Biochemist: Which surface of the target, an acyl-CoA thioester hydrolase from Pantoea, does the binder cover?

Structural biologist: An exposed strand edge, the loop after it and a neighbouring helix. A binder strand pairs with that edge, extending the sheet. All structures and binding outcomes here come from computation, not experiment.

Biochemist: The target sequence is MFSKSYAVDPQHIDFQGVMDGLFYPFYFEWARHAYFSEEFGINLDQLFELGHMYVVLEYRMKFKKSVHRNETVVITCHVEKHEKPTRVNVVQKMFVDGVIAAEGNFVCTCMIKGRPSIPQVIKNLI

The starting minibinder is MILEFEFPGVRLEVELLDPDAPFTVEVEYDEDENDVTVIVRGPDGLRVDPALLRIRVVFRDDS

Modelled complex:
Amino acid sequence: MFSKSYAVDPQHIDFQGVMDGLFYPFYFEWARHAYFSEEFGINLDQLFELGHMYVVLEYRMKFKKSVHRNETVVITCHVEKHEKPTRVNVVQKMFVDGVIAAEGNFVCTCMIKGRPSIPQVIKNLI
Amino acid sequence: MILEFEFPGVRLEVELLDPDAPFTVEVEYDEDENDVTVIVRGPDGLRVDPALLRIRVVFRDDS
């Protein structure tokens, strides 16, 4: 399964010593973008230049435990079929020392001239 | 606008940084697992920008 590791940035830690909830979506996003690039060859900057816009239409985040200063998060990524054929679920889990701290499910599509679609390389996997 | 939730094992705050943004936010708490879920949806076909929300989650640790 695809995964990426990130050392927790001290600037994301609040005065109580835990990761501010604001930053969880960014860590998920960084891992998700790396996943698209490394597993599918999908470069979002190149898509944007072609008039294709990758978007998140909704997300669900489950918080299970705090992430602390000096920890490293490991974020896993995989795709699952969505009910609508022009959408995909990107399912992510965040681990600290092998213990799950958070989960994310991001419903994504690619907008091409106002029309939603899913790249064929992703369709082939789901 | 700040939505505040006080659950037995966790405190959750959700701040909408743009109160005019057409997002819906749902919150679920699982008492048995002591976890909290935040669900954010935009209107059909509109993207959700994570920078428009601030979420603060504080767990009551048992040490």
């Amino acid at each position: 399964m695809f995964s990426k590791s990130y050392a927790v940035d001290p600037q994301h830690i609040d005065f109580q010593g835990v990761m501010d909830g604001l930053f969880y979506p960014f860590y998920f996003e960084w891992a998700r973008h790396a996943y698209f690039s490394e597993e599918f060859g999908i470069n979002l900057d190149q898509l944007f230049e072609l008039g294709h816009m990758y978007v998140v239409l909704e997300y669900r985040m489950k918080f299970k435990k705090s992430v602390h200063r000096n920890e490293t998060v490991v974020i896993t990524c995989h795709v699952e079929k969505h009910e609508k054929p022009t959408r995909v679920n990107v399912v992510q889990k965040m681990f600290v020392d092998g213990v799950i701290a958070a989960e994310g499910n991001f419903v994504c599509t690619c907008m091409i001239k106002g029309r939603p679609s899913i790249p064929q390389v992703i369709k082939n996997l789901i | 606008m700040i939505l505040e939730f006080e659950f037995p094992g966790v405190r959750l705050e959700v701040e909408l940084l743009d109160p005019d943004a057409p997002f819906t936010v749902e919150v679920e708490y699982d008492e048995d697992e002591n976890d909290v879920t935040v669900i954010v949806r935009g209107p059909d076909g509109l993207r959700v920008d994570p920078a428009l929300l601030r979420i603060r989650v504080v767990f009551r640790d048992d040490s």

Each trial alters the binder and is compared with the parent sequence, the best design so far. Take p.Arg41Leu + p.Val48Tyr + p.Arg54Val + p.Val57Trp. Arg41 pairs with target Glu58, Val48 rests on target Leu57 and Tyr59, Arg54 grazes target Asp20 and Leu22, and Val57 meets target Phe63. How does the bound state respond?

Structural biologist: It is greatly destabilised in the prediction, with no reliable pose to read contacts from. Lost charge pairing and crowding are plausible causes, but the swaps cannot be separated.

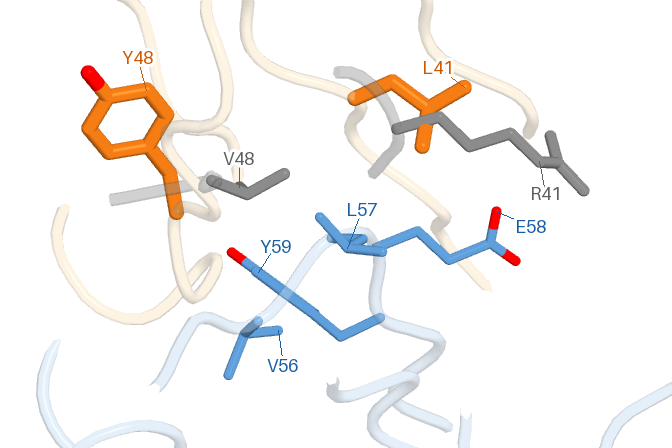
Swaps p.Val48Tyr + p.Arg41Leu overlaid on the starting pose, with old side chains gray, new ones orange and target Val56 to Tyr59 blue. The close-ups each come from a single predicted structure, whose polar contacts are dashed; only those that persist from model to model count as bonds in the text.

Biochemist: In p.Asp62Glu, the old loop residue has no lasting target contact. Does binding go down?

Structural biologist: No, predicted binding stays about level. Glutamate finds no steady partner either, and the parent sequence stands.

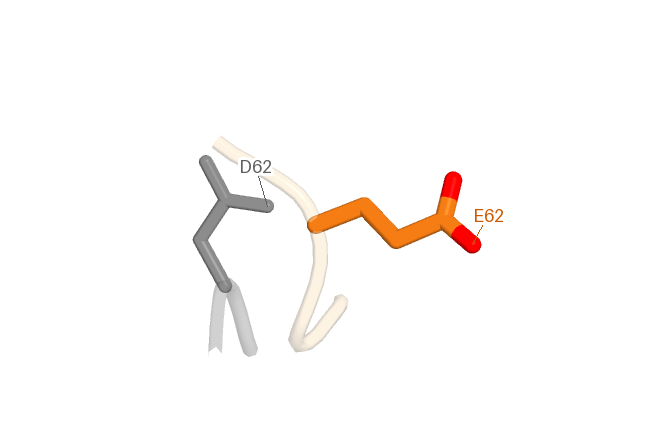
Swap p.Asp62Glu, with no target residue close enough to draw.

Biochemist: Loop residue Ala51 also lacks a steady contact. Any binding penalty from p.Ala51Arg?

Structural biologist: None; the prediction is a bonus. Arginine lies against Phe26 on the target helix and forms a salt bridge with target Glu29, apparently reaching what alanine cannot. This becomes the parent sequence.

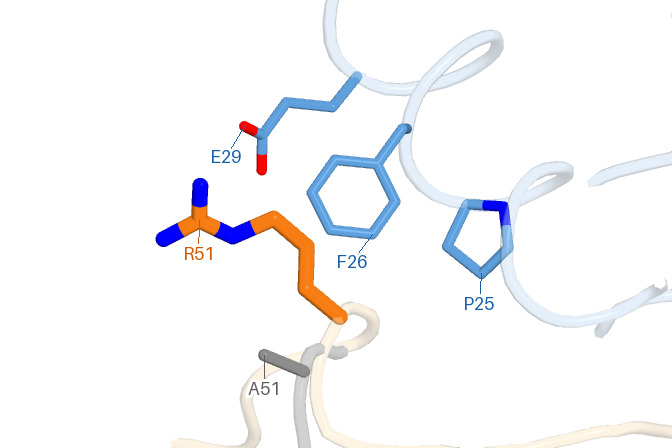
Swap p.Ala51Arg beside target Pro25, Phe26 and Glu29.

Biochemist: Now p.Phe23Leu + p.Asp35Ser + p.Leu53Val + p.Asp62Glu. Phe23 has no steady contact, Asp35 touches target Lys62 and pairs with target Lys64, Leu53 meets target Tyr59, and Asp62 now hydrogen-bonds to target Ser66. Characterise the outcome.

Structural biologist: Improved predicted binding, so all are carried forward. Leu23 stays clear, Ser35 touches both lysines without the salt bridge, and Val53 only brushes the tyrosine. Glu62 keeps the hydrogen bonds and adds packing against target Lys65 and Ser66, while binder Glu33 pairs with target Lys62. No single swap can take the credit.

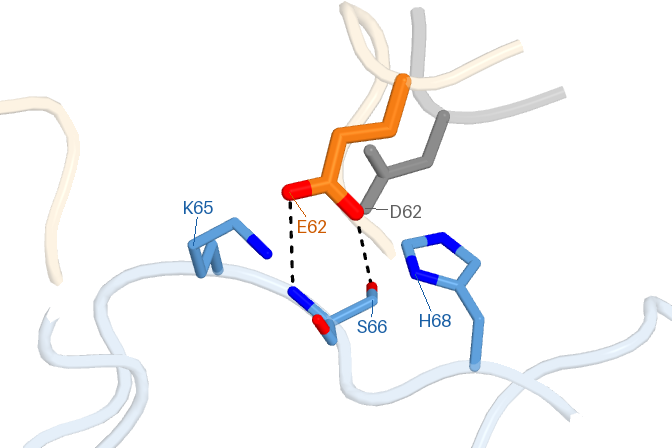
Swap p.Asp62Glu beside target Lys65, Ser66 and His68.

Biochemist: The binder's Asp20 sits in a loop without steady contacts. What does p.Asp20Glu do to the bound state?

Structural biologist: It is essentially unaltered in the model. Glutamate keeps the charge and gains no partner, so aspartate stays.

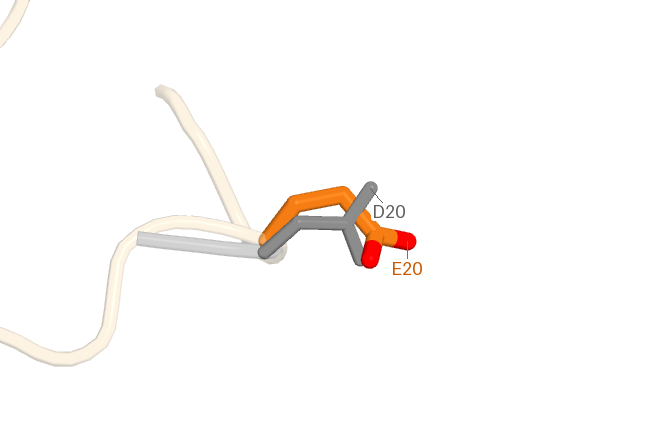
Swap p.Asp20Glu, with no target residue within drawing range.

Biochemist: Loop residue Pro50 nestles among target Pro25, Val56, Tyr59 and Phe106. Does binding fall with p.Pro50Met?

Structural biologist: No, computed binding holds about level. Methionine retains the aromatic contacts, which may suffice in this hydrophobic patch. Proline stays.

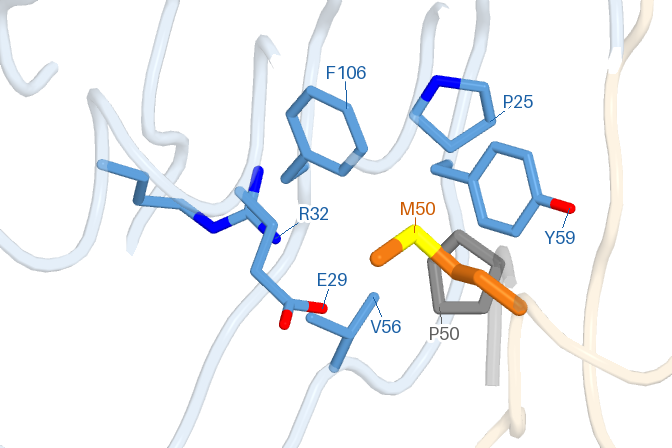
Swap p.Pro50Met among target Pro25, Val56, Tyr59 and Phe106.

Biochemist: Ser35, on the pairing strand, touches target Lys62 and Lys64. Any penalty from p.Ser35Glu?

Structural biologist: Yes, a predicted penalty, despite the complementary charge. Glutamate touches only Lys64, and binder Glu33 and Thr37 both lose target Lys62. The longer side chain probably disturbs the arrangement around that lysine.

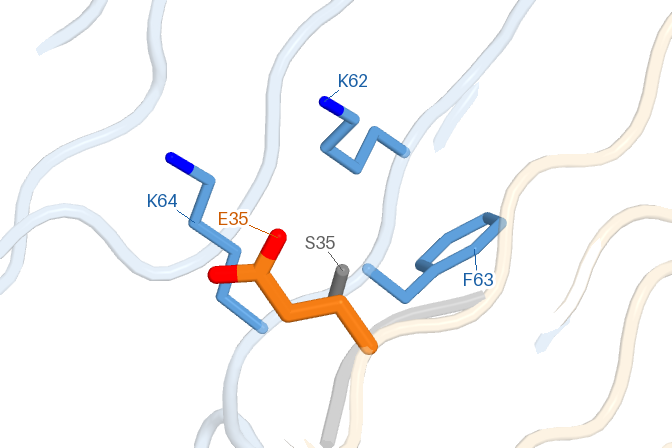
Swap p.Ser35Glu beside target Lys62, Phe63 and Lys64.

Biochemist: Consider p.Glu33Gln + p.Val38Thr + p.Leu46Gln + p.Arg47Asp. Glu33 pairs with target Lys62 and Lys64, Val38 bonds through its backbone to target Met61, Leu46 grazes target Leu57, and Arg47 leans on target Val55. What is the outcome?

Structural biologist: Severely impaired binding is predicted. Gln33 trades the salt bridges for a hydrogen bond, Thr38 keeps the backbone pairing, Gln46 remains peripheral, and Asp47 adds a bond to the target's Val56 backbone. Binder Asp49 now lies near the like-charged target Glu29. Poorer electrostatics may contribute, though no swap is isolated.

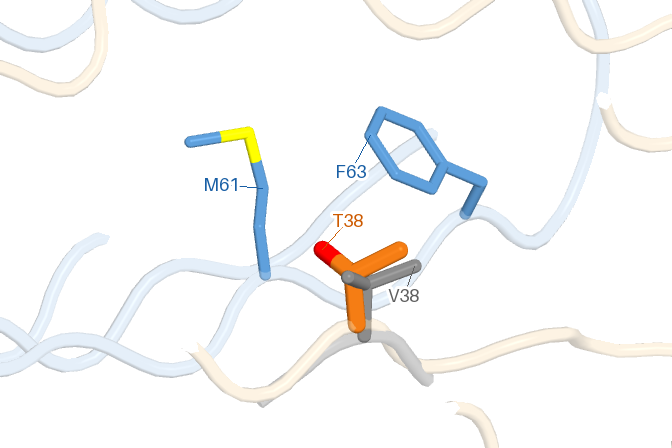
Swap p.Val38Thr beside target Met61 and Phe63.

Biochemist: Phe59, on the binder's next strand, covers target Phe63, Lys64, Lys65 and Ser66. How does p.Phe59Met affect the bound state?

Structural biologist: The model has it destabilised. Methionine keeps the lysines but loses Phe63 and Ser66, suggesting that a broad ring fills this corner better than a flexible chain.

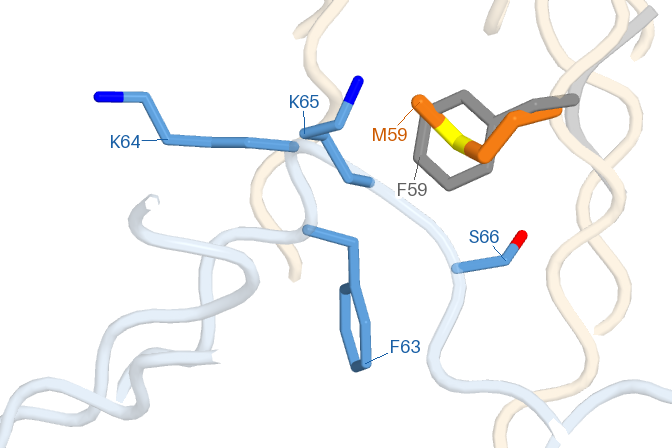
Swap p.Phe59Met against target Phe63 to Ser66.

Biochemist: Thr37, on the pairing strand, sits against target Arg60 and Lys62. Does binding drop with p.Thr37Gly?

Structural biologist: Yes, predicted binding drops. Glycine merely skims target Met61 and Lys62. Threonine likely supplies both packing and the beta branching that favors a strand.

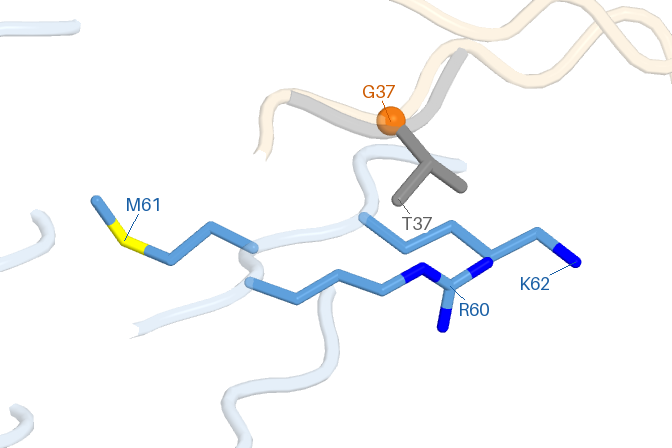
Swap p.Thr37Gly opposite target Arg60, Met61 and Lys62.

Biochemist: Back to Pro50 in its hydrophobic patch. Any penalty from p.Pro50Lys?

Structural biologist: None predicted, and no bonus either. Lysine turns to target Pro25, Phe26 and Glu29, forming a salt bridge with the glutamate as binder Arg51 loses its own. That looks like an even exchange, and proline stays.

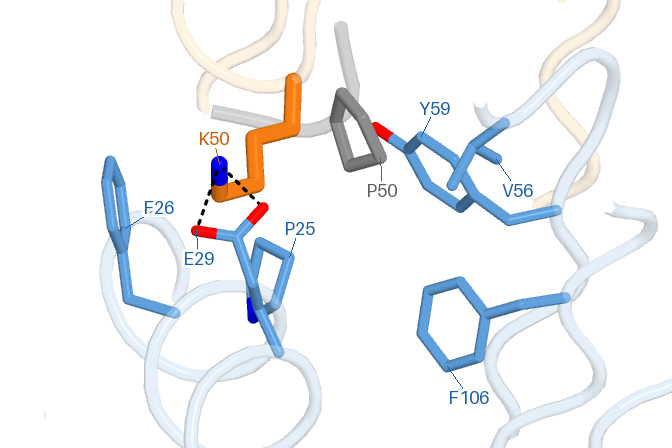
Swap p.Pro50Lys near target Pro25, Phe26, Glu29 and Tyr59.

Biochemist: Try p.Val36His + p.Thr37Asn + p.Arg51Tyr + p.Arg56Ser. Val36 rests on target Phe63, Thr37 on target Arg60 and Lys62, and Arg51 on target Phe26 and Glu29; Arg56 pairs with target Asp14. Characterise the outcome.

Structural biologist: Heavily impaired binding, by prediction. His36 keeps its backbone bond but loses the packing, Asn37 retains only the lysine, and Tyr51 and Ser56 hardly reach the target. Binder Pro50 also slips from its patch. These losses probably add up.

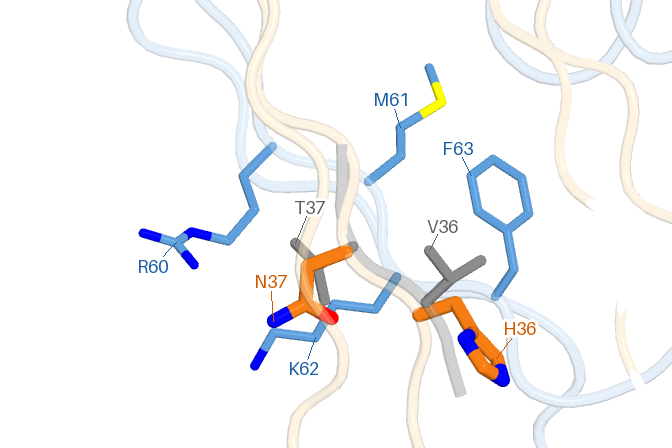
Swaps p.Val36His + p.Thr37Asn opposite target Arg60 to Phe63.

Biochemist: What does p.Arg51His alone do to the bound state, given arginine's contacts with target Phe26 and Glu29?

Structural biologist: It is about unaltered in the model. Histidine lies against target Pro25 and Phe26 and hydrogen-bonds to Glu29, so packing plus a polar bond seems enough. Arginine stays.

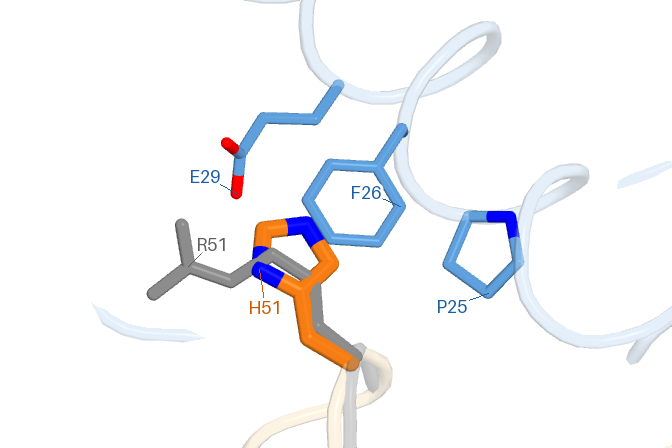
Swap p.Arg51His beside target Pro25, Phe26 and Glu29.

Biochemist: And with p.Arg51Ala, at those same helix contacts, does binding go down?

Structural biologist: Yes, computed binding goes down. Alanine just grazes target Leu22 and Phe26. Binder Pro50 loses some packing and binder Arg54 loses its salt bridge to target Asp20, so position 51 may steady its neighbours too.

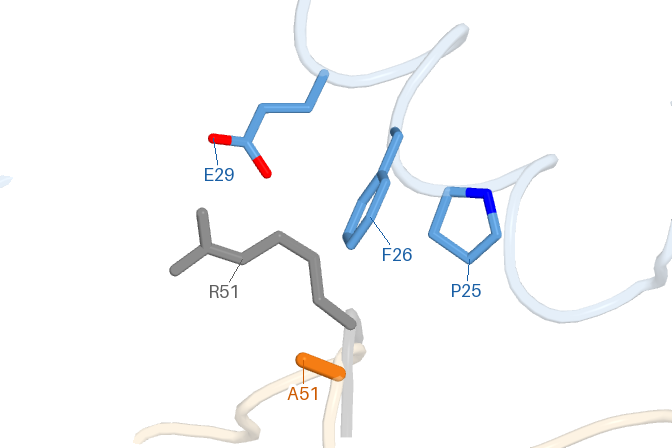
Swap p.Arg51Ala facing target Pro25, Phe26 and Glu29.

Biochemist: Next is p.Ile39Trp + p.Arg41Leu + p.Val48Tyr + p.Arg56His. Ile39 touches target Arg60, Arg41 and Arg56 pair with target Glu58 and Asp14 respectively, and Val48 rests on target Leu57 and Tyr59. Any penalty?

Structural biologist: Yes, a large predicted penalty. Trp39 keeps its contact, but Leu41 and His56 lose the salt bridges. Tyr48 touches target Val56 without valine's backbone bond or its former packing. It may be too bulky, although the other swaps cloud that reading.

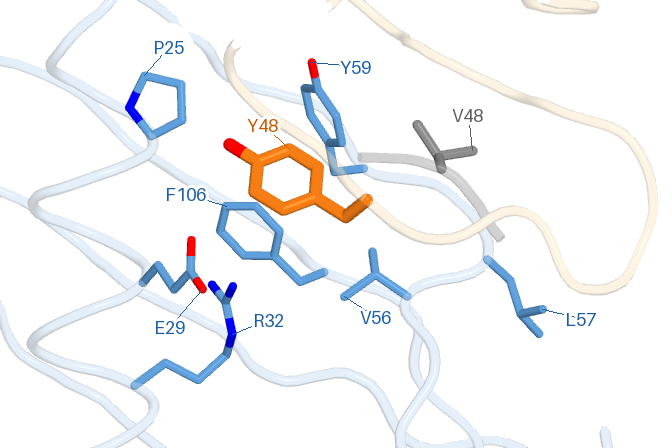
Swap p.Val48Tyr near target Val56, Leu57, Tyr59 and Phe106.

Biochemist: Strand residue Arg54 pairs with target Asp20 and lies on target Leu22. Characterise the outcome of p.Arg54Glu.

Structural biologist: Impaired binding is expected. Glutamate keeps the leucine contact but places its negative charge beside the aspartate, presumably turning attraction into repulsion.

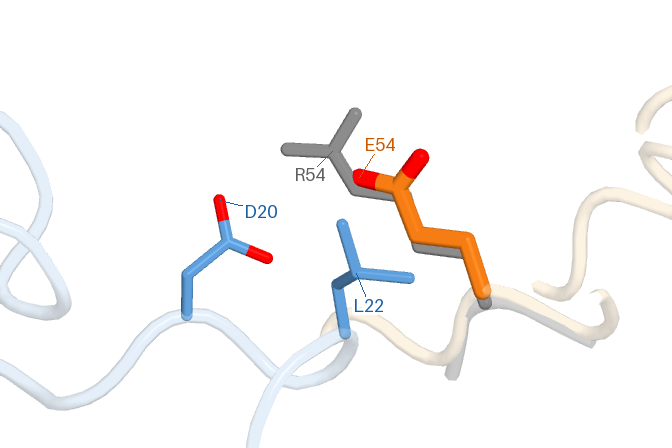
Swap p.Arg54Glu beside target Asp20 and Leu22.

Biochemist: Take p.Ile39Thr + p.Leu46His + p.Arg47Asn + p.Val48Ala. The old residues respectively touch target Arg60, graze Leu57, lean on Val55, and cover Leu57 and Tyr59. How does the bound state respond?

Structural biologist: It is predicted to be destabilised. Thr39 and His46 make only glancing contact, Asn47 adds a bond to the target's Val56 backbone, and Ala48 keeps its backbone bond but sheds its packing. Reduced hydrophobic contact is a plausible shared cause.

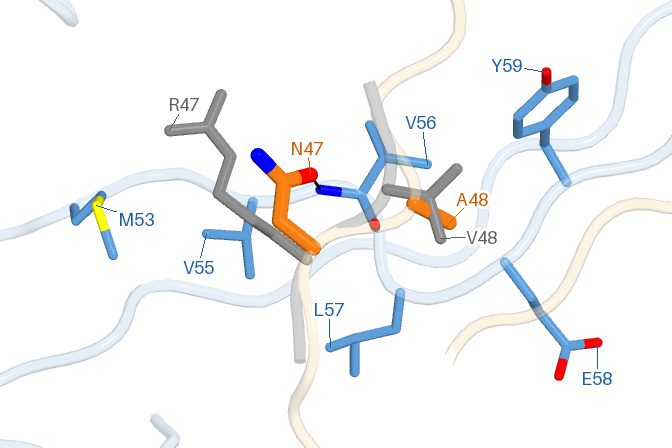
Swaps p.Val48Ala + p.Arg47Asn along target Val55 to Tyr59.

Biochemist: Now p.Arg47Lys + p.Arg54Trp + p.Arg56Leu + p.Phe59Leu. The arginines respectively meet target Val55, Asp20 and Asp14, while Phe59 covers target Phe63 to Ser66. Does binding fall?

Structural biologist: Yes, steeply in the prediction. Lys47 keeps its contact, but Trp54 touches only target Leu22, Leu56 has no steady partner, and Leu59 retains only target Lys65. The lost salt bridges and aromatic packing probably share the blame.

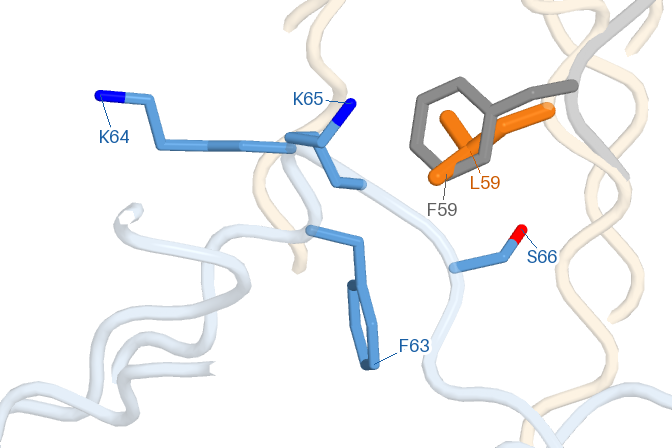
Swap p.Phe59Leu against target Phe63 to Ser66.

Biochemist: The binder's own Arg60, in a loop, has no lasting target contact. Any penalty from p.Arg60Lys?

Structural biologist: None; a bonus is predicted, and this becomes the parent sequence. Lysine has no steady partner either, so the contacts do not explain the gain.

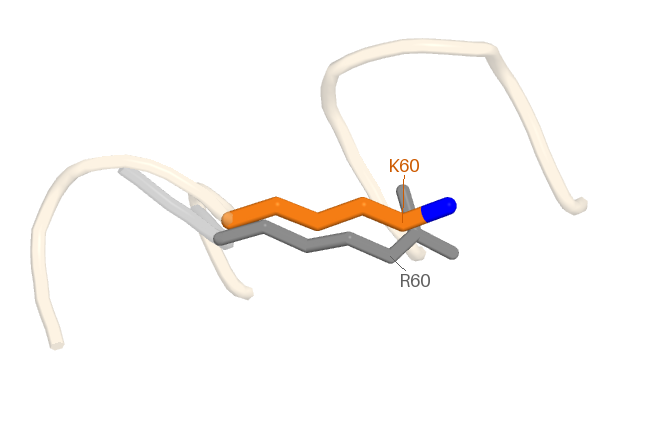
Swap p.Arg60Lys, with no target residue close enough to draw.

Biochemist: Which design comes out best overall?

Structural biologist: That one, carrying p.Phe23Leu + p.Asp35Ser + p.Ala51Arg + p.Leu53Val + p.Arg60Lys + p.Asp62Glu. Its modelled interface is confident, and its predicted binding is far better than at the start. Its sequence is MILEFEFPGVRLEVELLDPDAPLTVEVEYDEDENSVTVIVRGPDGLRVDPRLVRIRVVFKDES

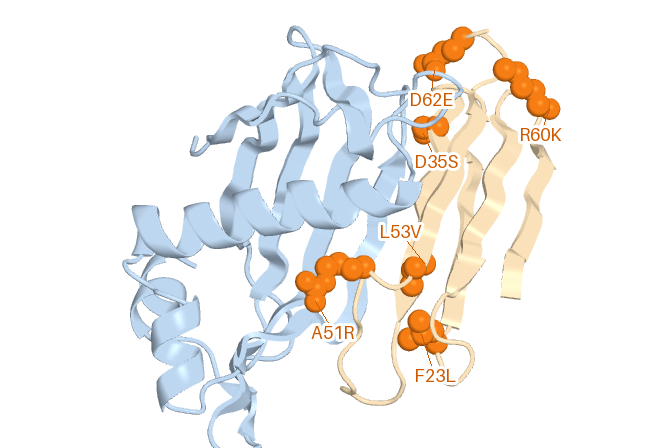
The final complex, with the target pale blue, the binder pale orange and side chains that differ from the start as orange spheres.

Biochemist: So what does this target want from a binder?

Structural biologist: The predictions favor a paired strand edge, with binder Val36, Val38, Val40 and Val48 bonding to the backbone of target Phe63, Met61, Tyr59 and Val56. Along it, they favor threonine at binder position 37, a short side chain at 35 and an aromatic ring at 59 against target Phe63. On the helix, position 51 does best reaching both target Phe26 and Glu29, as arginine or histidine does, while 50 tolerates proline, methionine or lysine. Position 54 suits a positive charge facing target Asp20.

A compact hydrophobic residue at 48 and the salt bridges from binder Glu33, Arg41 and Arg56 also look worth keeping, though that evidence comes only from combined swaps. The predictions argue against glutamate at 35 or 54, glycine at 37, alanine at 51 and giving up the ring at 59.